The target is sporulation initiation phosphotransferase F, a bacterial protein.

Target sequence: MPRGEYIIKNKIRILAVEDEAISALLLNAYLAAQGYECGEAVATGEEAVERAARENPDVVFMDIQLAGKMDGIEAARLIKRNRENTQIVFVTAYSDEETMAGAMKIDPLAYILKPFNIEELKKVIDFMDGRCEN

Starting nanobody, numbered sequentially along the chain: EVQLQESGGGLVQAGGSLRLSCAASGSIFGAIKMGWYRQAPGKQREVVAVIFRSGNTGYVDSVKGRFTISRDNAKNTVYLQMNSLKPEDTAVYYCNVAIVSGGFYDEWGKGTLVTVSS

Predicted structure:
Amino acid sequence: MPRGEYIIKNKIRILAVEDEAISALLLNAYLAAQGYECGEAVATGEEAVERAARENPDVVFMDIQLAGKMDGIEAARLIKRNRENTQIVFVTAYSDEETMAGAMKIDPLAYILKPFNIEELKKVIDFMDGRCEN
Amino acid sequence: EVQLQESGGGLVQAGGSLRLSCAASGSIFGAIKMGWYRQAPGKQREVVAVIFRSGNTGYVDSVKGRFTISRDNAKNTVYLQMNSLKPEDTAVYYCNVAIVSGGFYDEWGKGTLVTVSS
């Protein structure tokens, strides 16, 4: 039986968290080109936590520096506490070891530096899609 | 089905060194993340060190400067070099590899015990 010819797939649910409007548009455009819809990007950690609780995303693309009081590492911690299986992908300009050490406690699926490499995003998405198909 | 086998654990005095190995039964070349985790008695499993697809490595603060993660794709093996060991490093150490290979897998080894005596 040919695989995929007659199968209706459920796409992974993606939440994008980014407070810079151009970066959010670029990420959403890439995801849309891959066939995903993730709605308007969320700009604050507080809203990210609320949205994740409501929508139960499979993966959250999270910038560390966000609008509001809560940064992306704290937001990711709360999201993972509420739903352990949600995968966190940090997409951030921060490359220093102290920030990365804090982020590592989240056990993120990936840590992607801006300006992001499309190939890295694709590998993450392919991994998440493979998990859902199995 | 990929399987992971940790080795290199044992009993060591504080200040000593150990090198953990994690051998995979299949290719790890395309892995998006590979890492070492540990679980001390009565505690939850925690991340220790990770290599991401980009080649970037990350460490938790408690091991930074003392532990080094590395990989050898030709041997399908991930390593953790642990130097300046402390009693608080005592735990069962696990490796994990997240990879897409004819589908995907997210595999864990069975763990190797590291005991650091004072």

A structure prediction model produced every structure and binding outcome here, and none was measured.

Trial 1: what happens when the binder takes N56S in CDR2 and F104Y in CDR3?

Prediction: Predicted affinity holds steady, and neither mutation is kept. Position 56 only grazes the target with either side chain. Y104 retains the old ring's contacts with target F127 and R131, reaches N134 and adds a hydrogen bond to R131, without a net benefit for the pair.

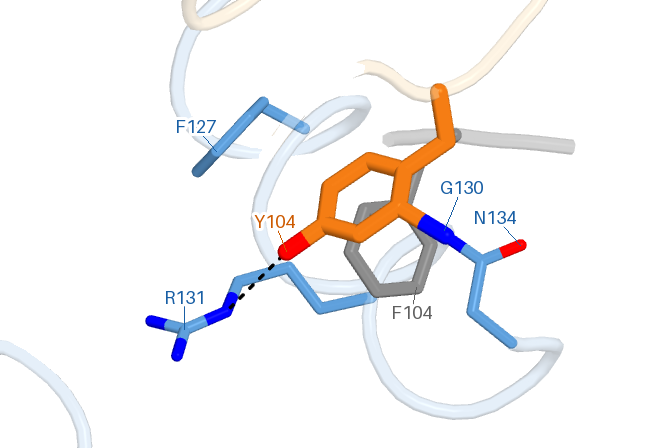
F104Y near target F127, R131 and N134, with the old side chain gray, the new one orange and target residues blue. The close-ups each come from a single predicted structure, whose polar contacts are dashed; only those that persist from model to model count as bonds in the text.

Trial 2: what about F104L and D106T, both in CDR3?

Prediction: Predicted affinity decreases sharply, so both are dropped. The model cannot place this binder with confidence. F104 lies against target F127 and R131, while D106 only brushes F127. Losing the aromatic ring may be the problem, but either mutation could be responsible.

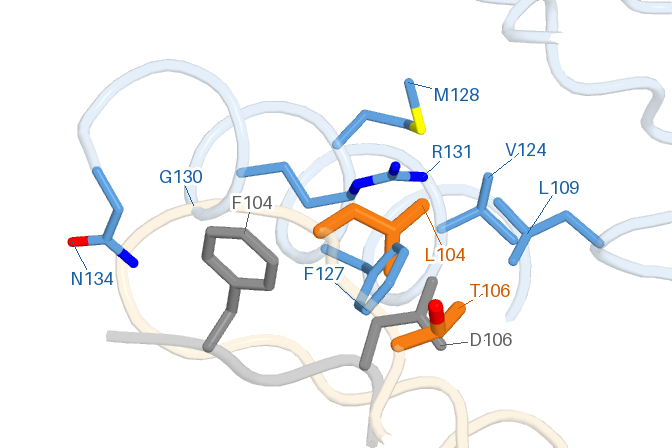
F104L and D106T near target F127 and R131, with the variant laid onto the earlier pose.

Trial 3: how does CDR3 respond to A98K with Y105M?

Prediction: There is a large increase in predicted affinity, and this becomes the best design so far. A98 touches only target F127, whereas lysine's long carbon chain reaches L109 too. Position 105 stays marginal. Elsewhere, binder K33 gains a hydrogen bond to the backbone of target D107, and binder V47 now rests against D107. Fuller coverage of this patch may help, though neither mutation can be credited alone.

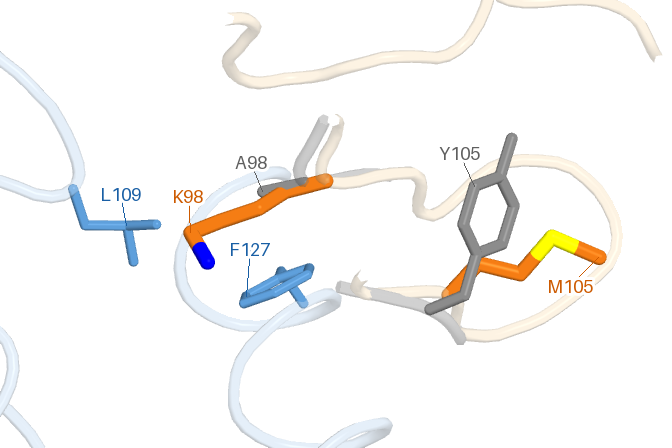
A98K and Y105M beside target L109 and F127.

Trial 4: suppose we add I32M in CDR1 and S54R in CDR2?

Prediction: The pair brings a steep decrease in predicted affinity and is discarded. R54 forms a salt bridge with target E120, which serine hardly reached, but the binder shifts. M32 keeps target L109 and F127 while losing K123. Binder R53 also leaves K123, and binder K98 leaves F127. The new salt bridge apparently cannot make up for the rearrangement.

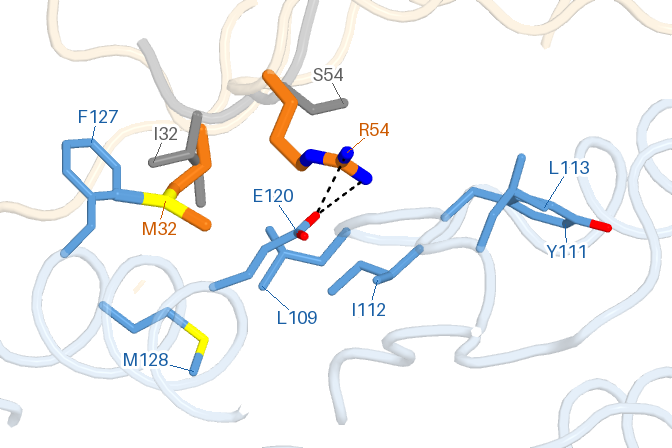
I32M and S54R near target L109, E120 and F127, with the old binder laid onto the new pose.

Trial 5: what do K33M in CDR1 and K98F in CDR3 do?

Prediction: Predicted affinity decreases greatly, and both lysines stay. No reliable pose emerges. Binder K33 normally forms a salt bridge with target D107 and hydrogen bonds to the backbone of D107 and P108, which methionine's side chain cannot reproduce. That is a plausible cause, although a rigid ring at 98 might also fit poorly against target L109 and F127.

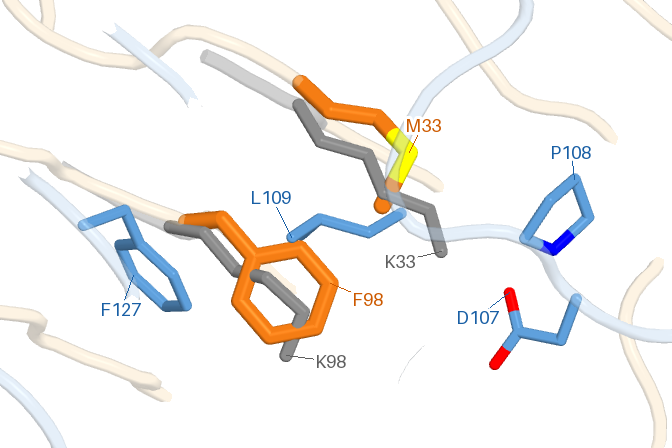
K33M and K98F near target D107, L109 and F127, with the variant laid onto the earlier pose.

Trial 6: what follows from F52Y alone, in CDR2?

Prediction: Predicted affinity is essentially unchanged, and F52 stays. Tyrosine still covers target M104, A110 and Y111, but gives up P108 and L109. This largely nonpolar surface seems to accept either ring.

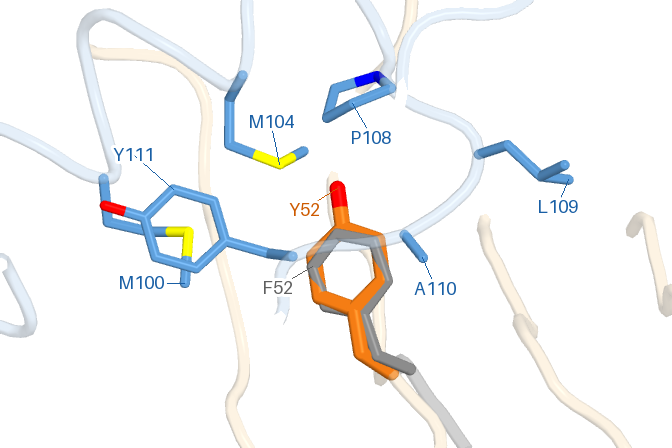
F52Y beside target M104, A110 and Y111.

Trial 7: and I32L by itself, in CDR1?

Prediction: Predicted affinity stays level, so I32 remains. Leucine preserves the contacts with target L109, K123 and F127 and adds V124, while binder K33 loses its hydrogen bond to the D107 backbone. Either branched hydrophobic side chain appears to serve.

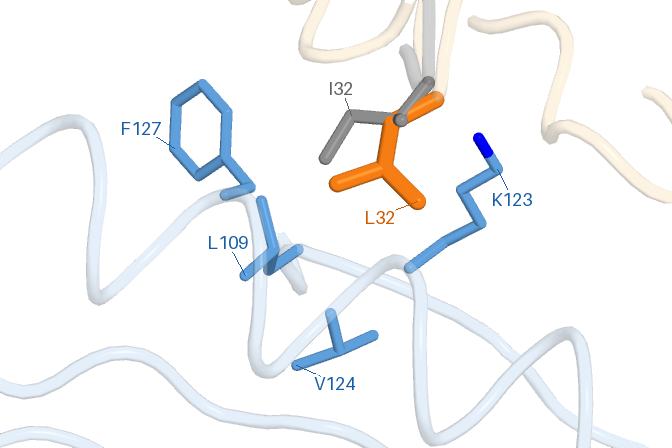
I32L among target L109, K123, V124 and F127.

Trial 8: what if R53E in CDR2 accompanies F104Y in CDR3?

Prediction: Predicted affinity increases, and both mutations enter the best design so far. R53 puts a positive charge beside target K123. Glutamate turns that repulsion into a salt bridge, although it sits near the similarly charged target E120. Y104 touches the same target residues as phenylalanine does in this design: F127, G130, R131 and N134. The charge reversal is thus the likelier contributor, though it is not tested alone.

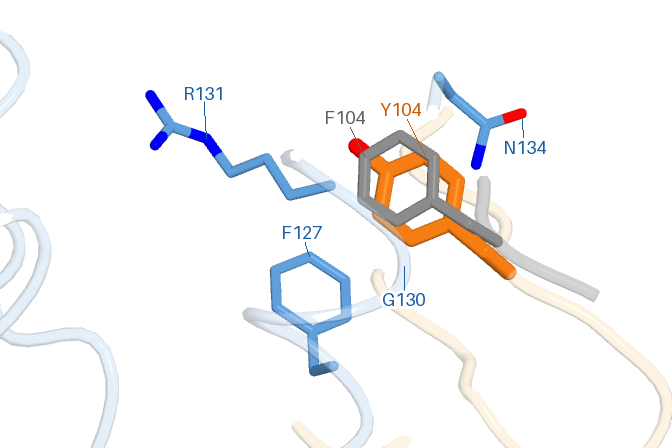
F104Y against target F127, G130, R131 and N134.

Trial 9: how do N56H and G58Q fare in CDR2?

Prediction: They decrease predicted affinity and are set aside. Both original residues hardly reach the target. H56 now meets target M100, while Q58 meets M100 and M104 and hydrogen bonds to the A101 backbone. Binder K64 even gains a salt bridge with target E97. However, binder F52 and V60 both lose target M104, suggesting that the added bulk displaces more useful packing.

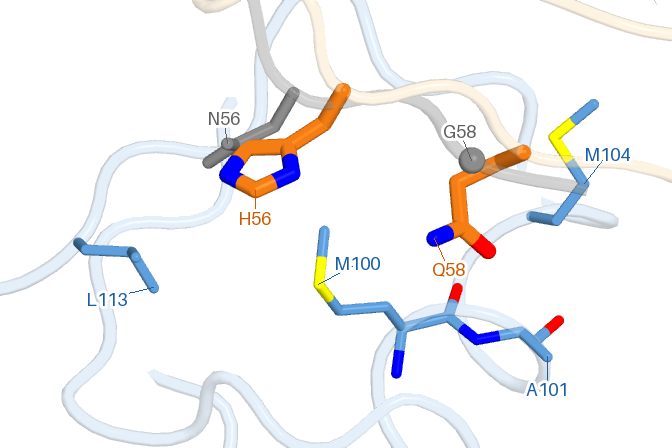
N56H and G58Q near target M100, A101 and M104.

Trial 10: what does K33W do on its own in CDR1?

Prediction: A large decrease in predicted affinity rules it out. The model again finds no dependable pose. Tryptophan removes the salt bridge to target D107 and puts a bulky ring where lysine bonds to the P108 backbone. Together with trial 5, this suggests that the site needs a slender, positive side chain.

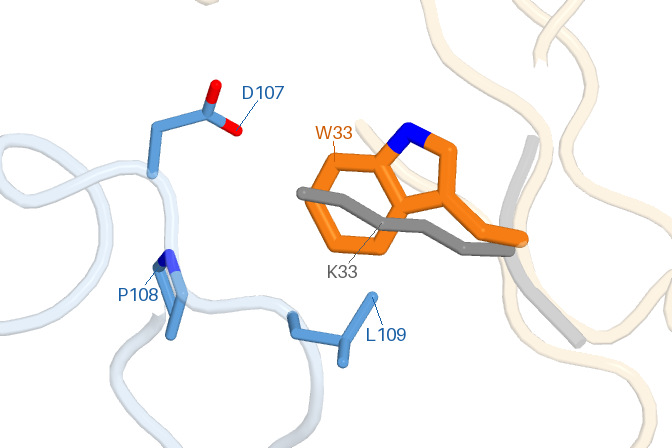
K33W near target D107, P108 and L109, with the variant laid onto the earlier pose.

Trial 11: where do K98L and Y104F take CDR3?

Prediction: Predicted affinity decreases, and neither is retained. L98 keeps target F127 but no longer reaches L109, and binder D106 loses F127. The ring at 104 keeps all its partners, so suspicion falls on the shorter side chain at 98, without proof.

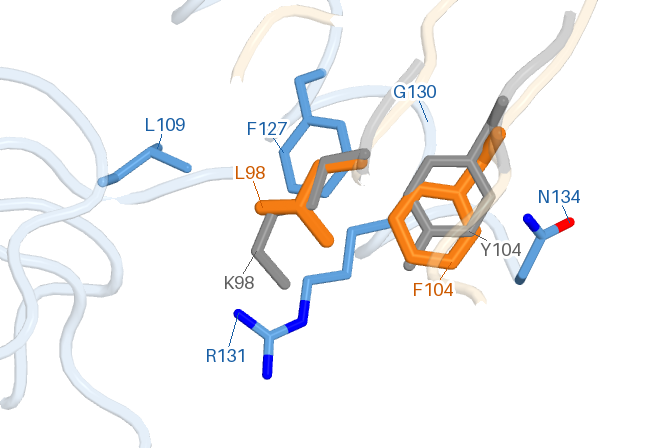
K98L and Y104F near target L109, F127 and R131.

Trial 12: what comes of F52W with S54E in CDR2?

Prediction: No clear change in predicted affinity results, and the best design so far stands. W52 extends the ring's reach to target M100 and hydrogen bonds to the L109 backbone, while binder N56 gains a bond to the Y111 backbone. E54, unlike the small serine, presses a negative charge against target E120. These effects may cancel, or each may matter little.

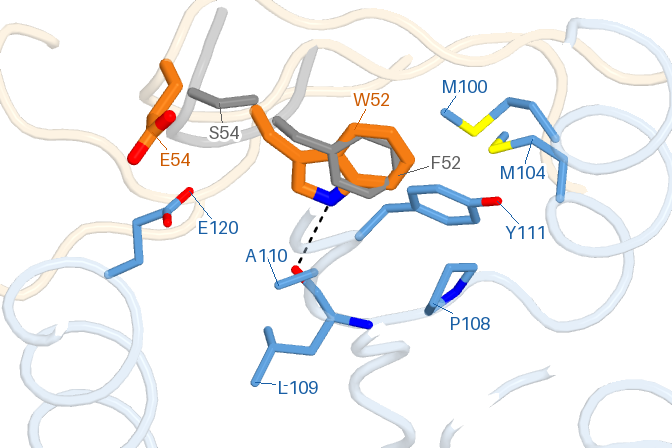
F52W and S54E near target M100, M104, Y111 and E120.

Trial 13: what is the effect of E53W alone, in CDR2?

Prediction: Predicted affinity increases, making this the best design so far. The salt bridge to target K123 disappears, but so does the repulsion from E120. Tryptophan lies across target E119, E120 and K123. Arginine and glutamate each meet a like charge here, so a broad neutral ring probably suits this mixed surface better. The gain comes even though binder V47 and V50 lose target M104.

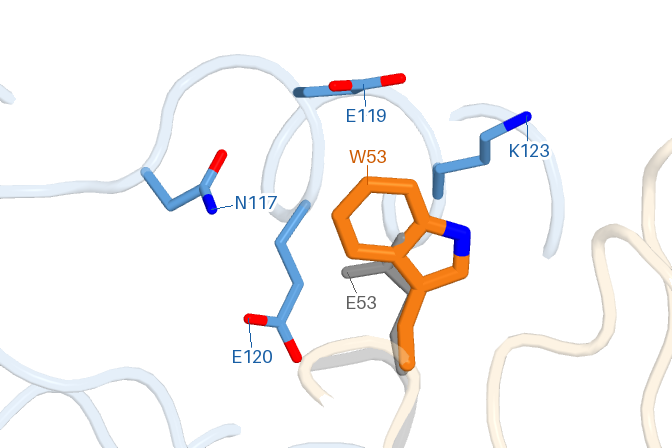
E53W beside target E119, E120 and K123.

Trial 14: how about G58L in CDR2 with Y104E in CDR3?

Prediction: Predicted affinity decreases markedly, and both are rejected. L58 reaches target M100, M104, P108 and Y111, but binder F52 and V60 lose M104, as in trial 9. E104 makes no lasting contact, abandoning the ring's hold on target F127, G130, R131 and N134. Crowding at 58 and the missing ring could both contribute.

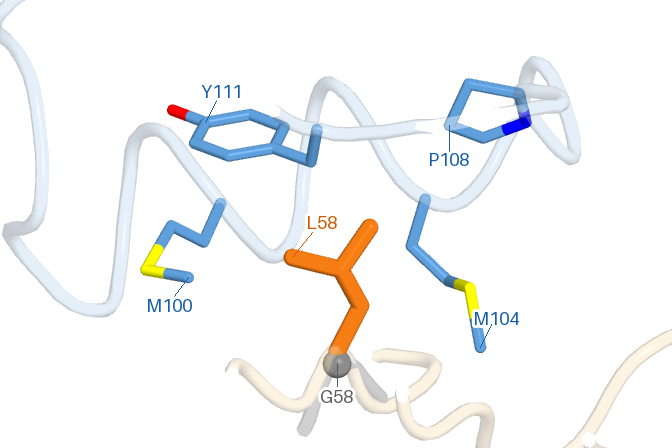
G58L near target M100, M104, P108 and Y111.

Trial 15: what happens with K98R alone, in CDR3?

Prediction: The swap decreases predicted affinity, so K98 stays. Arginine keeps target F127 and hydrogen bonds to Q87, but loses L109, while binder D106 loses F127. The same two losses appear in trial 11. Since the charge is preserved, lysine's shape and packing seem to matter.

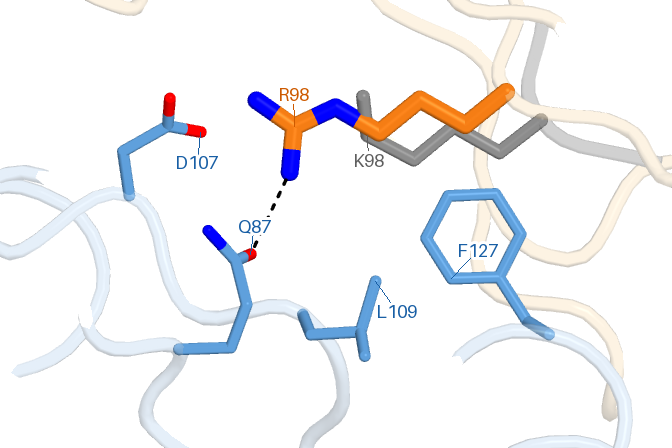
K98R near target Q87, L109 and F127.

The best design overall comes from trial 13. It carries R53W, A98K, F104Y and Y105M, has a confidently modelled interface, and shows a large increase in predicted affinity over the start.

Final sequence: EVQLQESGGGLVQAGGSLRLSCAASGSIFGAIKMGWYRQAPGKQREVVAVIFWSGNTGYVDSVKGRFTISRDNAKNTVYLQMNSLKPEDTAVYYCNVKIVSGGYMDEWGKGTLVTVSS

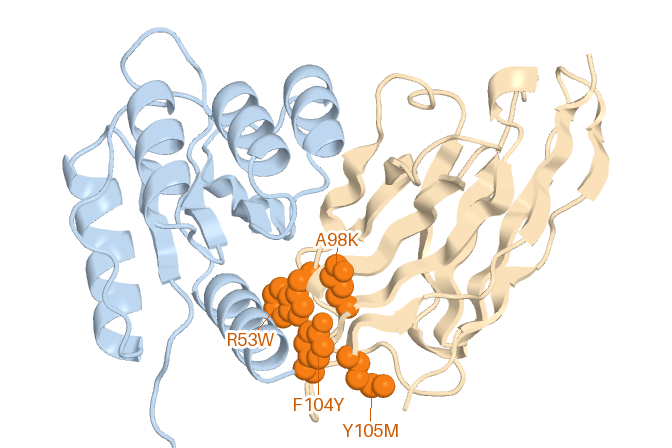
The final complex, with the target pale blue, the binder pale orange and the side chains that differ from the start as orange spheres.

What does this target want from a binder? The predictions favor lysine at binder position 33, which joins binder Y37 in holding target D107. Around target L109 and F127, they favor isoleucine or leucine at 32 and lysine at 98, with binder V100 also covering F127. They favor aromatic rings at three binder positions: 52 against target M104 and Y111, where all three rings tried are tolerated; 53, where tryptophan spans target E119, E120 and K123; and 104, where phenylalanine or tyrosine covers target F127 and R131.

The predictions argue against replacing binder K33 or K98, and against a charge at 53 when tryptophan is an option. With less certainty, because those mutations come in pairs, they also discourage removing the ring at 104 or enlarging G58. Extra contacts bring no predicted benefit in the trials where they displace existing packing on target M104, L109 or F127.